Scientist: The target is a surface-adhesin protein E-like domain-containing protein from Cellvibrionales: MKTLTKIFMLVIVLMFTSSSFSAWTKVKKIDDGTVYYVDFKSIKKQGGYSYFWALSDSPKACIHGHLSGKIYKKVDCMLMRYQDLRFINYKQPMGLGPEDRESYYSPKNHDWKYPKPNSSSEATLKAACGE

The starting nanobody, numbered sequentially, is: QVQLQESGGGVVGPGGSLRLACAFSGRTSSIKVVAWFRQTPGEERDFVAAIRMNTDETSYGDFVEGRFTITRDNAKNTVNLQMNFLKPEDTADYYCAARTRYSSASSFVYWGQGTQVTVSS

Backbone model:
């Protein structure tokens, strides 16, 4: 009982400490100081698409007090195009603290976005697609 | 630096078949992906099929439903689209396009002029 309980508690702690570490890899910083990240551990491949979390982190809060946002992306790495499925805004940097606002989208097949050259979206897709 | 030319379009009855070819020239070793798109007047361009040149990985638009096959022929510097069981809604201008390792990730920079496919009863 005690040994099994200690093993179970250790596993839980390891799982929590693993999930509390930032998985964010920087992919681009733009002129206003905003930094964009990809969570490579979140990448799932399904139906010929890649799904993953990206993050924006800004040095200045927006009008609503948001400093960071997580974006769940569906990416077609063959065509280098994307759809944004979820947005989560945070009043703290790096997606920390409680979720302040969440938005969901259900784009159709014709609602694909193609990133502009040298944009944060381009850097994000290149990183996530492992080109 | 890459030139693309489509061929093989034409008129066919419902249920018929056509084979499109996309011939490329210039810096062809730089090509990463060749894709087919189609467009009808007044509508947005639709993705049809793509092939990754170094792996032969393929992808198809949902409407294809197993009816089309994209292949490449390295000896001829072509990518072909075999279209079977054609329907009237497949009527469109078909374009091939290329993404190269030197182009930005904003995708397909090189385009052909298009070839018309008409499926009529």
């Amino acid at each position: 009982m005690k040994t099994l309980t200690k093993i179970f508690m250790l596993v839980i702690v390891l799982m929590f400490t693993s999930s509390s570490f930032s998985a964010w890899t920087k992919v681009k910083k733009i002129d206003d100081g905003t930094v964009y990240y990809v969570d490579f551990k979140s990448i799932k491949k399904q139906g010929g698409y890649s799904y993953f979390w990206a993050l924006s982190d800004s040095p200045k809060a927006c009008i609503h007090g948001h400093l960071s946002g997580k974006i769940y992306k569906k990416v077609d790495c063959m065509l280098m195009r994307y759809q944004d499925l979820r947005f989560i805004n945070y009043k703290q940097p790096m997606g920390l603290g409680p979720e302040d606002r969440e938005s969901y989208y259900s784009p159709k097949n014709h609602d694909w976005k193609y990133p502009k050259p040298n944009s944060s979206s381009e850097a994000t897709l290149k990183a996530a697609c492992g080109e | 630096q890459v030139q693309l030319q489509e061929s093989g379009g034409g008129v066919v009855g419902p249920g018929g078949s056509l084979r499109l070819a996309c011939a490329f020239s210039g810096r062809t070793s730089s090509i990463k992906v060749v894709a087919w798109f189609r467009q009808t007047p007044g509508e947005e361009r639709d993705f049809v099929a793509a092939i990754r040149m170094n792996t032969d990985e393929t992808s198809y638009g949902d409407f294809v439903e197993g009816r089309f096959t994209i292949t490449r022929d390295n000896a001829k510097n072509t990518v072909n689209l075999q279209m079977n069981f054609l329907k009237p809604e497949d009527t469109a201008d078909y374009y091939c396009a290329a993404r190269t390792r030197y182009s930005s990730a904003s995708s397909f920079v090189y385009w052909g002029q298009g070839t018309q496919v008409t499926v009529s009863s």

Colleague: All structures and outcomes here are inferred from computer predictions, not measured.

Scientist: The first variant puts proline, glycine and valine in place of the binder's Thr58, Arg99 and Ala105. Arg99 hydrogen-bonds to the target's backbone at Cys77 and Met78 and rests against Met80; the others graze target Met78 and Glu122, respectively. True or false: it would outperform the starting design?

Colleague: False, it is predicted to underperform badly, with no reliable docking. Glycine cannot replace arginine's side-chain bonds, a plausible but unisolated cause.

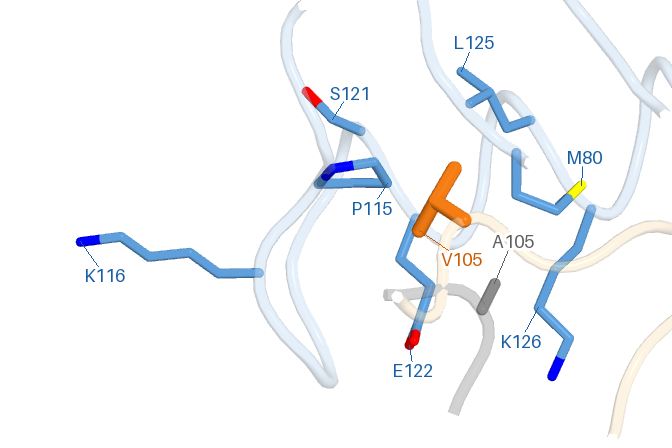
Val105 overlaid on the earlier pose near target Glu122, with old side chains gray, new ones orange and target residues blue. Only one of the repeated predictions is pictured each time, with dashes for its possible hydrogen bonds; the text goes by what most predictions agree on, which may be fewer bonds.

Scientist: Binder Arg52 bonds to target Cys77's backbone, contacts Met78 and forms a salt bridge with Glu131. Ala105 and Ser106 brush target Glu122. Is binding lost with aspartate in place of Arg52 and tyrosine at both other positions?

Colleague: Yes, predicted binding declines steeply, leaving no dependable pose. Aspartate may repel Glu131, and the rings may crowd the target's helix.

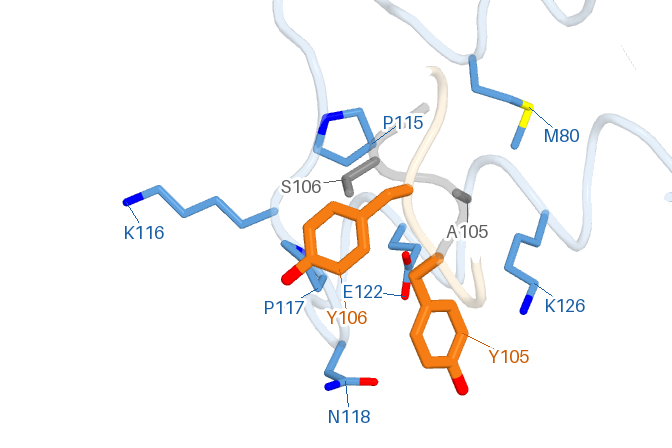
Tyr105 and Tyr106 overlaid on the earlier pose near target Pro115 and Glu122.

Scientist: Consider serine, leucine, glycine and tyrosine in place of Ala50, Ile51, Ser59 and Phe108. The first three touch target Met78, Ile51 only faintly; Phe108 lies against target Leu79. If I order this variant, should I expect better or worse binding?

Colleague: Much worse; the model cannot place it confidently. Added hydroxyls may suit those two greasy target residues poorly.

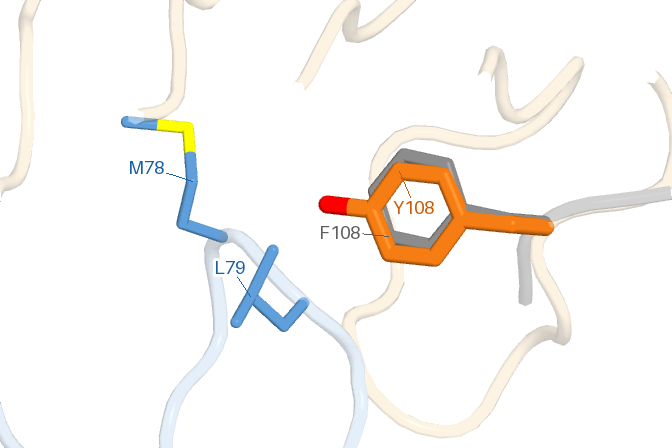
Tyr108 overlaid on the earlier pose beside target Met78 and Leu79.

Scientist: Characterise the effect of tryptophan in place of both Ser106 and Phe108, with arginine in place of Ser107. Ser106 skims target Pro115 and Glu122, Phe108 meets Leu79, and Ser107 has no stable contact.

Colleague: Strongly unfavourable: predicted binding suffers and the docking becomes uncertain. Two tryptophans may be too bulky here, though no substitution can be singled out.

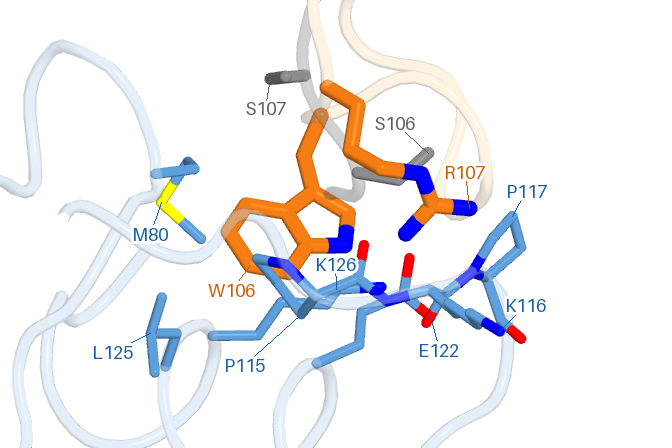
Trp106 and Arg107 overlaid on the earlier pose near target Pro117 and Glu122.

Scientist: Next come asparagine, leucine, tryptophan and valine in place of Lys32, Glu57, Thr58 and Ser106. Lys32 pairs with target Glu131, Glu57 and Thr58 touch Met78, and Ser106 grazes Glu122. True or false: this would beat the running best?

Colleague: False, it is predicted to fall far behind, without a trustworthy pose. A salt bridge goes and three polar side chains turn hydrophobic; which matters is unclear.

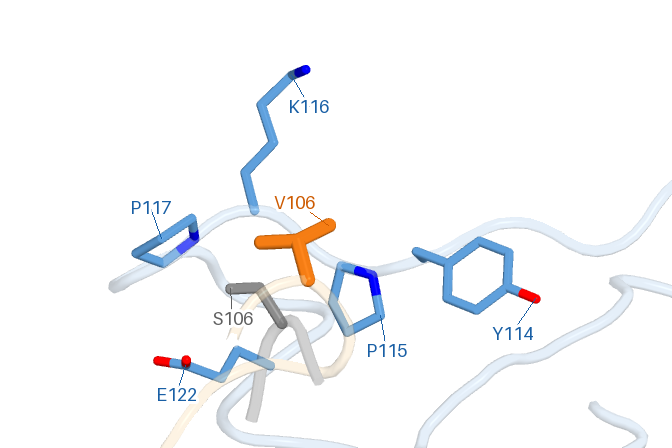
Val106 near target Pro115 and Glu122.

Scientist: Is binding lost with tyrosine, phenylalanine and alanine in place of Arg52, Arg99 and Phe108? Those arginines hold the target's backbone around Cys77, and Phe108 covers its Leu79.

Colleague: Yes, predicted binding falls sharply and no clear pose emerges. The rings probably cannot reproduce the arginines' bonds, while alanine offers Leu79 little surface.

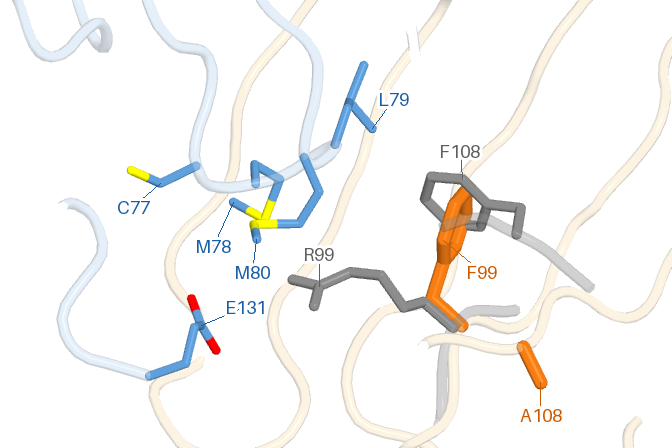
Phe99 and Ala108 overlaid on the earlier pose near target Cys77 through Met80.

Scientist: Val33, Ala50 and Ser59 all nestle against target Met78. Would a variant with glycine, serine and asparagine in their places bind better or worse?

Colleague: Far worse in the prediction, with its placement unresolved. Methionine favors nonpolar neighbours, and these substitutions probably leave its pocket emptier and more polar.

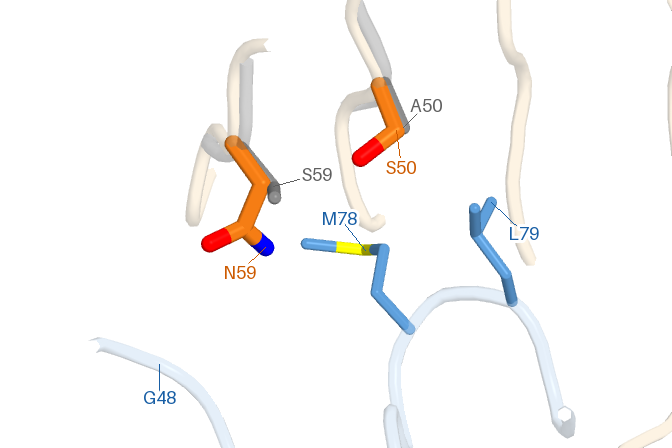
Ser50 and Asn59 overlaid on the earlier pose near target Met78 and Leu79.

Scientist: Characterise glycine, serine and arginine in place of Tyr102, Ala105 and Ser107 in CDR3. Only Ala105 consistently touches the target, lightly, at Glu122.

Colleague: Favourable: predicted binding improves, making this the running best. Arg107 lies against target Pro117 and forms a salt bridge with Glu122. Ser105 brushes target Met80 and Glu131, Gly102 makes no lasting contact, and binder Arg52 loses its backbone bond. The new charge pair may explain the gain, although Arg107 did not rescue the earlier double-tryptophan variant.

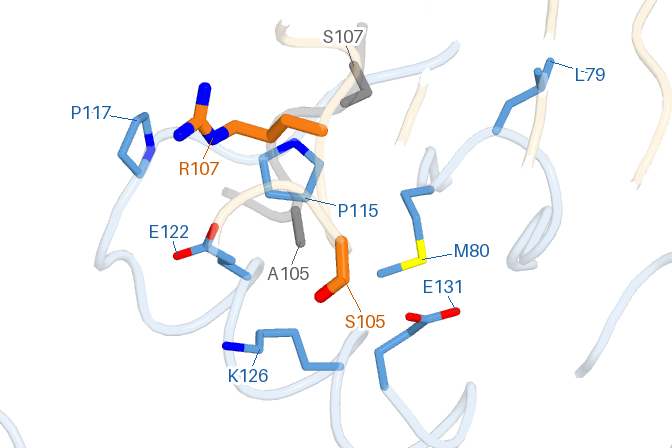
Arg107 and Ser105 near target Met80, Pro117 and Glu122.

Scientist: On that design, take isoleucine in place of both Lys32 and Val34, aspartate in place of Ser104, and threonine in place of Ser106. Lys32 pairs with target Glu131; Ser106 now hydrogen-bonds to Glu122 and leans on it and Lys126. The others lack steady contacts. True or false: this would outperform the running best?

Colleague: True in the prediction, and all four carry forward. Thr106 keeps serine's contacts and adds target Met80, plausibly through its extra methyl. Ile32 merely grazes Glu131, so lysine's salt bridge seems dispensable, while Ile34 and Asp104 stay clear. Binder Arg52 regains its Cys77 bond and pairs with Glu131, though Glu57 loosens from Met78.

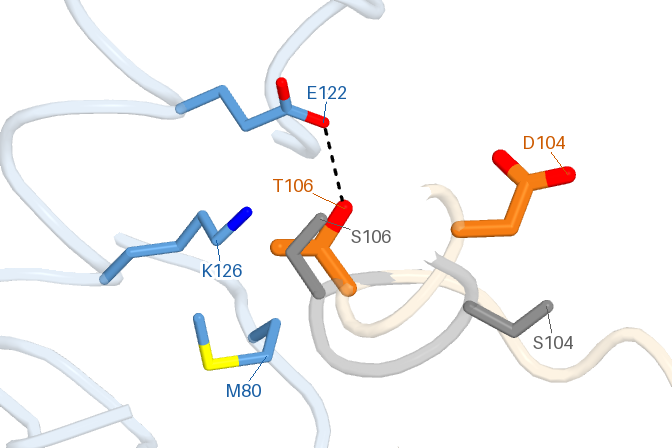
Thr106 and Asp104 with target Met80, Glu122 and Lys126.

Scientist: Is binding lost with serine in place of Asn54, Glu57, Asp104 and Thr106? Thr106 has those contacts you described, Glu57 skims target Met78, and the others have no regular partner.

Colleague: No, predicted binding is about the same, so the running best stands. Ser106 stops packing against Lys126 but retains Met80 and the Glu122 bond; the other contacts are unchanged. The hydroxyl probably matters more than the methyl.

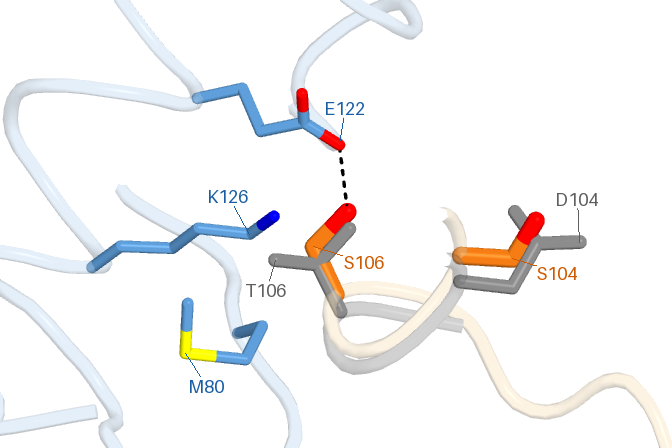
Ser106 and Ser104 with target Met80, Glu122 and Lys126.

Scientist: Now isoleucine, glutamine, alanine and glycine in place of Val33, Ile51, Thr106 and Arg107. The first pair touch target Met78, Ile51 weakly, and the second pair bond to Glu122. Is it better or worse as a candidate to order?

Colleague: Much worse; predicted binding drops and no convincing pose remains. Removing both partners of Glu122 is a likely cause, though the changes near Met78 may contribute.

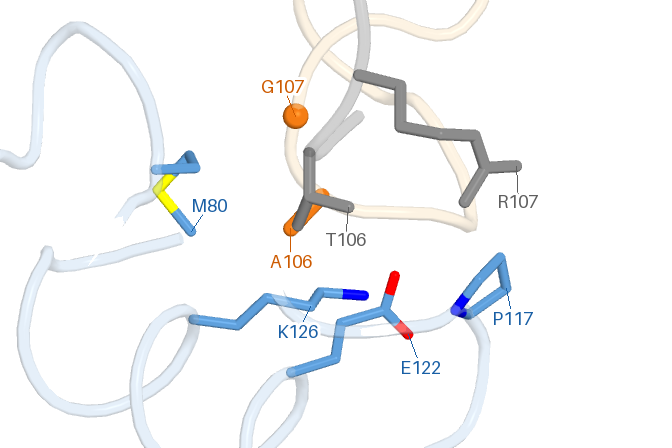
Ala106 and Gly107 near target Pro117 and Glu122.

Scientist: Characterise asparagine, serine and tryptophan in place of Glu57, Thr58 and Phe108. The first two graze target Met78, and Phe108 sits against Leu79.

Colleague: Very unfavourable for predicted binding. Yet Asn57 and Ser58 still graze Met78, and Trp108 still meets Leu79, so the contacts don't explain it. The larger ring may fit less well.

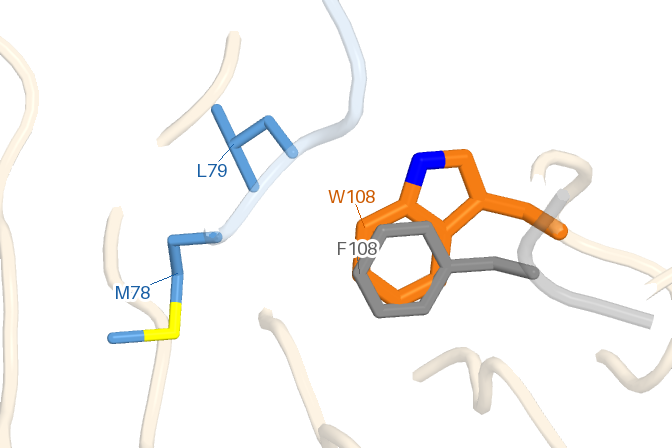
Trp108 beside target Met78 and Leu79.

Scientist: Thr28, Asn54 and Ser103, one in each CDR, have no steady target contact. True or false: isoleucine, serine and proline in their places would outperform the running best?

Colleague: True, predicted binding improves, and this becomes the running best. None gains a stable contact, so the reason is uncertain. Proline restricts backbone motion and might brace CDR3.

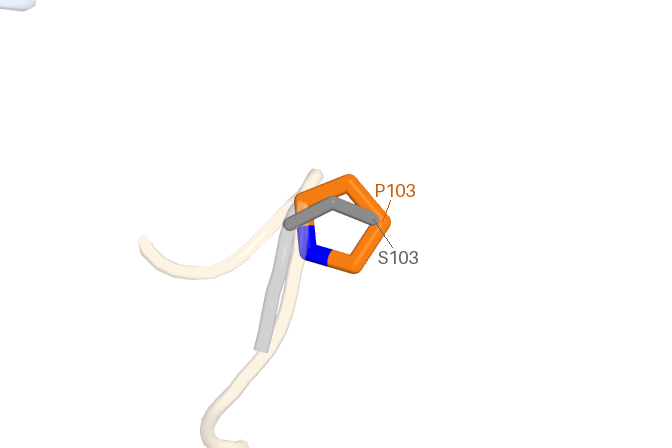
Pro103, with no target residue close enough to draw.

Scientist: Is binding lost with phenylalanine in place of Ile32 and lysine in place of both Arg99 and Ser105? Ile32 and Ser105 brush target Glu131. Arg99 now pairs with it, besides contacting Met80 and bonding to the Cys77 and Met78 backbone.

Colleague: Yes, predicted binding declines heavily, with no secure docking. Lysine keeps the charge but lacks arginine's broad, forked hydrogen-bonding tip, which position 99 may need. The other substitutions could also interfere.

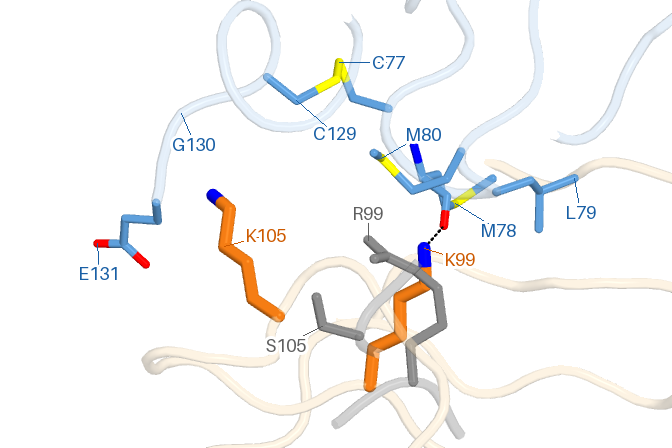
Lys99 and Lys105 near target Cys77, Met78 and Glu131.

Scientist: Take lysine in place of both Glu57 and Thr106, and tyrosine in place of Ser59. Glu57 and Ser59 lightly touch target Met78; Thr106 bonds to Glu122 and fits against Met80 and Lys126. Should I expect better or worse binding?

Colleague: Far worse, and the predicted pose is unreliable. Lys106 may be too long and repel Lys126, while Tyr59 may crowd Met78.

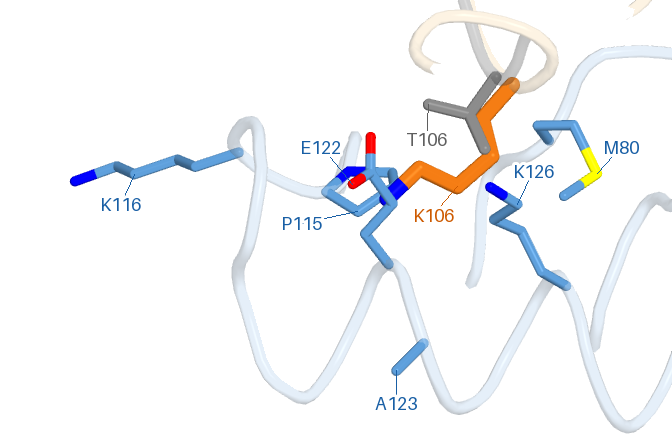
Lys106 overlaid on the earlier pose near target Met80, Glu122 and Lys126.

Scientist: Which design comes out best overall?

Colleague: The variant that added Ile28, Ser54 and Pro103, retaining Ile32, Ile34, Gly102, Asp104, Ser105, Thr106 and Arg107. It has a confident modelled interface and is predicted to bind far better than the start: QVQLQESGGGVVGPGGSLRLACAFSGRISSIIVIAWFRQTPGEERDFVAAIRMSTDETSYGDFVEGRFTITRDNAKNTVNLQMNFLKPEDTADYYCAARTRGPDSTRFVYWGQGTQVTVSS

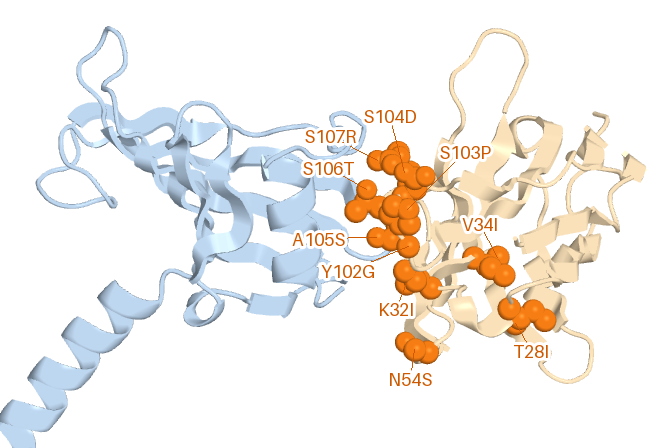
The final complex, target pale blue and binder pale orange, with side chains that differ from the start as orange spheres.

Scientist: What does this target want from a binder?

Colleague: The predictions favor nonpolar cover for its Met78 and Leu79 loop: binder Val33 and Ala50 around the methionine, Phe47 and Phe108 against the leucine. They favor arginines at binder positions 52 and 99, gripping that loop's backbone and pairing with target Glu131. Target Glu122 suits a small hydroxyl side chain at binder position 106 and arginine at 107, while framework Asp62 hydrogen-bonds to target Asn109.

They argue against replacing those arginines or Phe108, making the Met78 pocket more polar, or putting bulky or hydroxyl-free residues at 106. Substitutions always came in groups, so each individual preference remains an inference.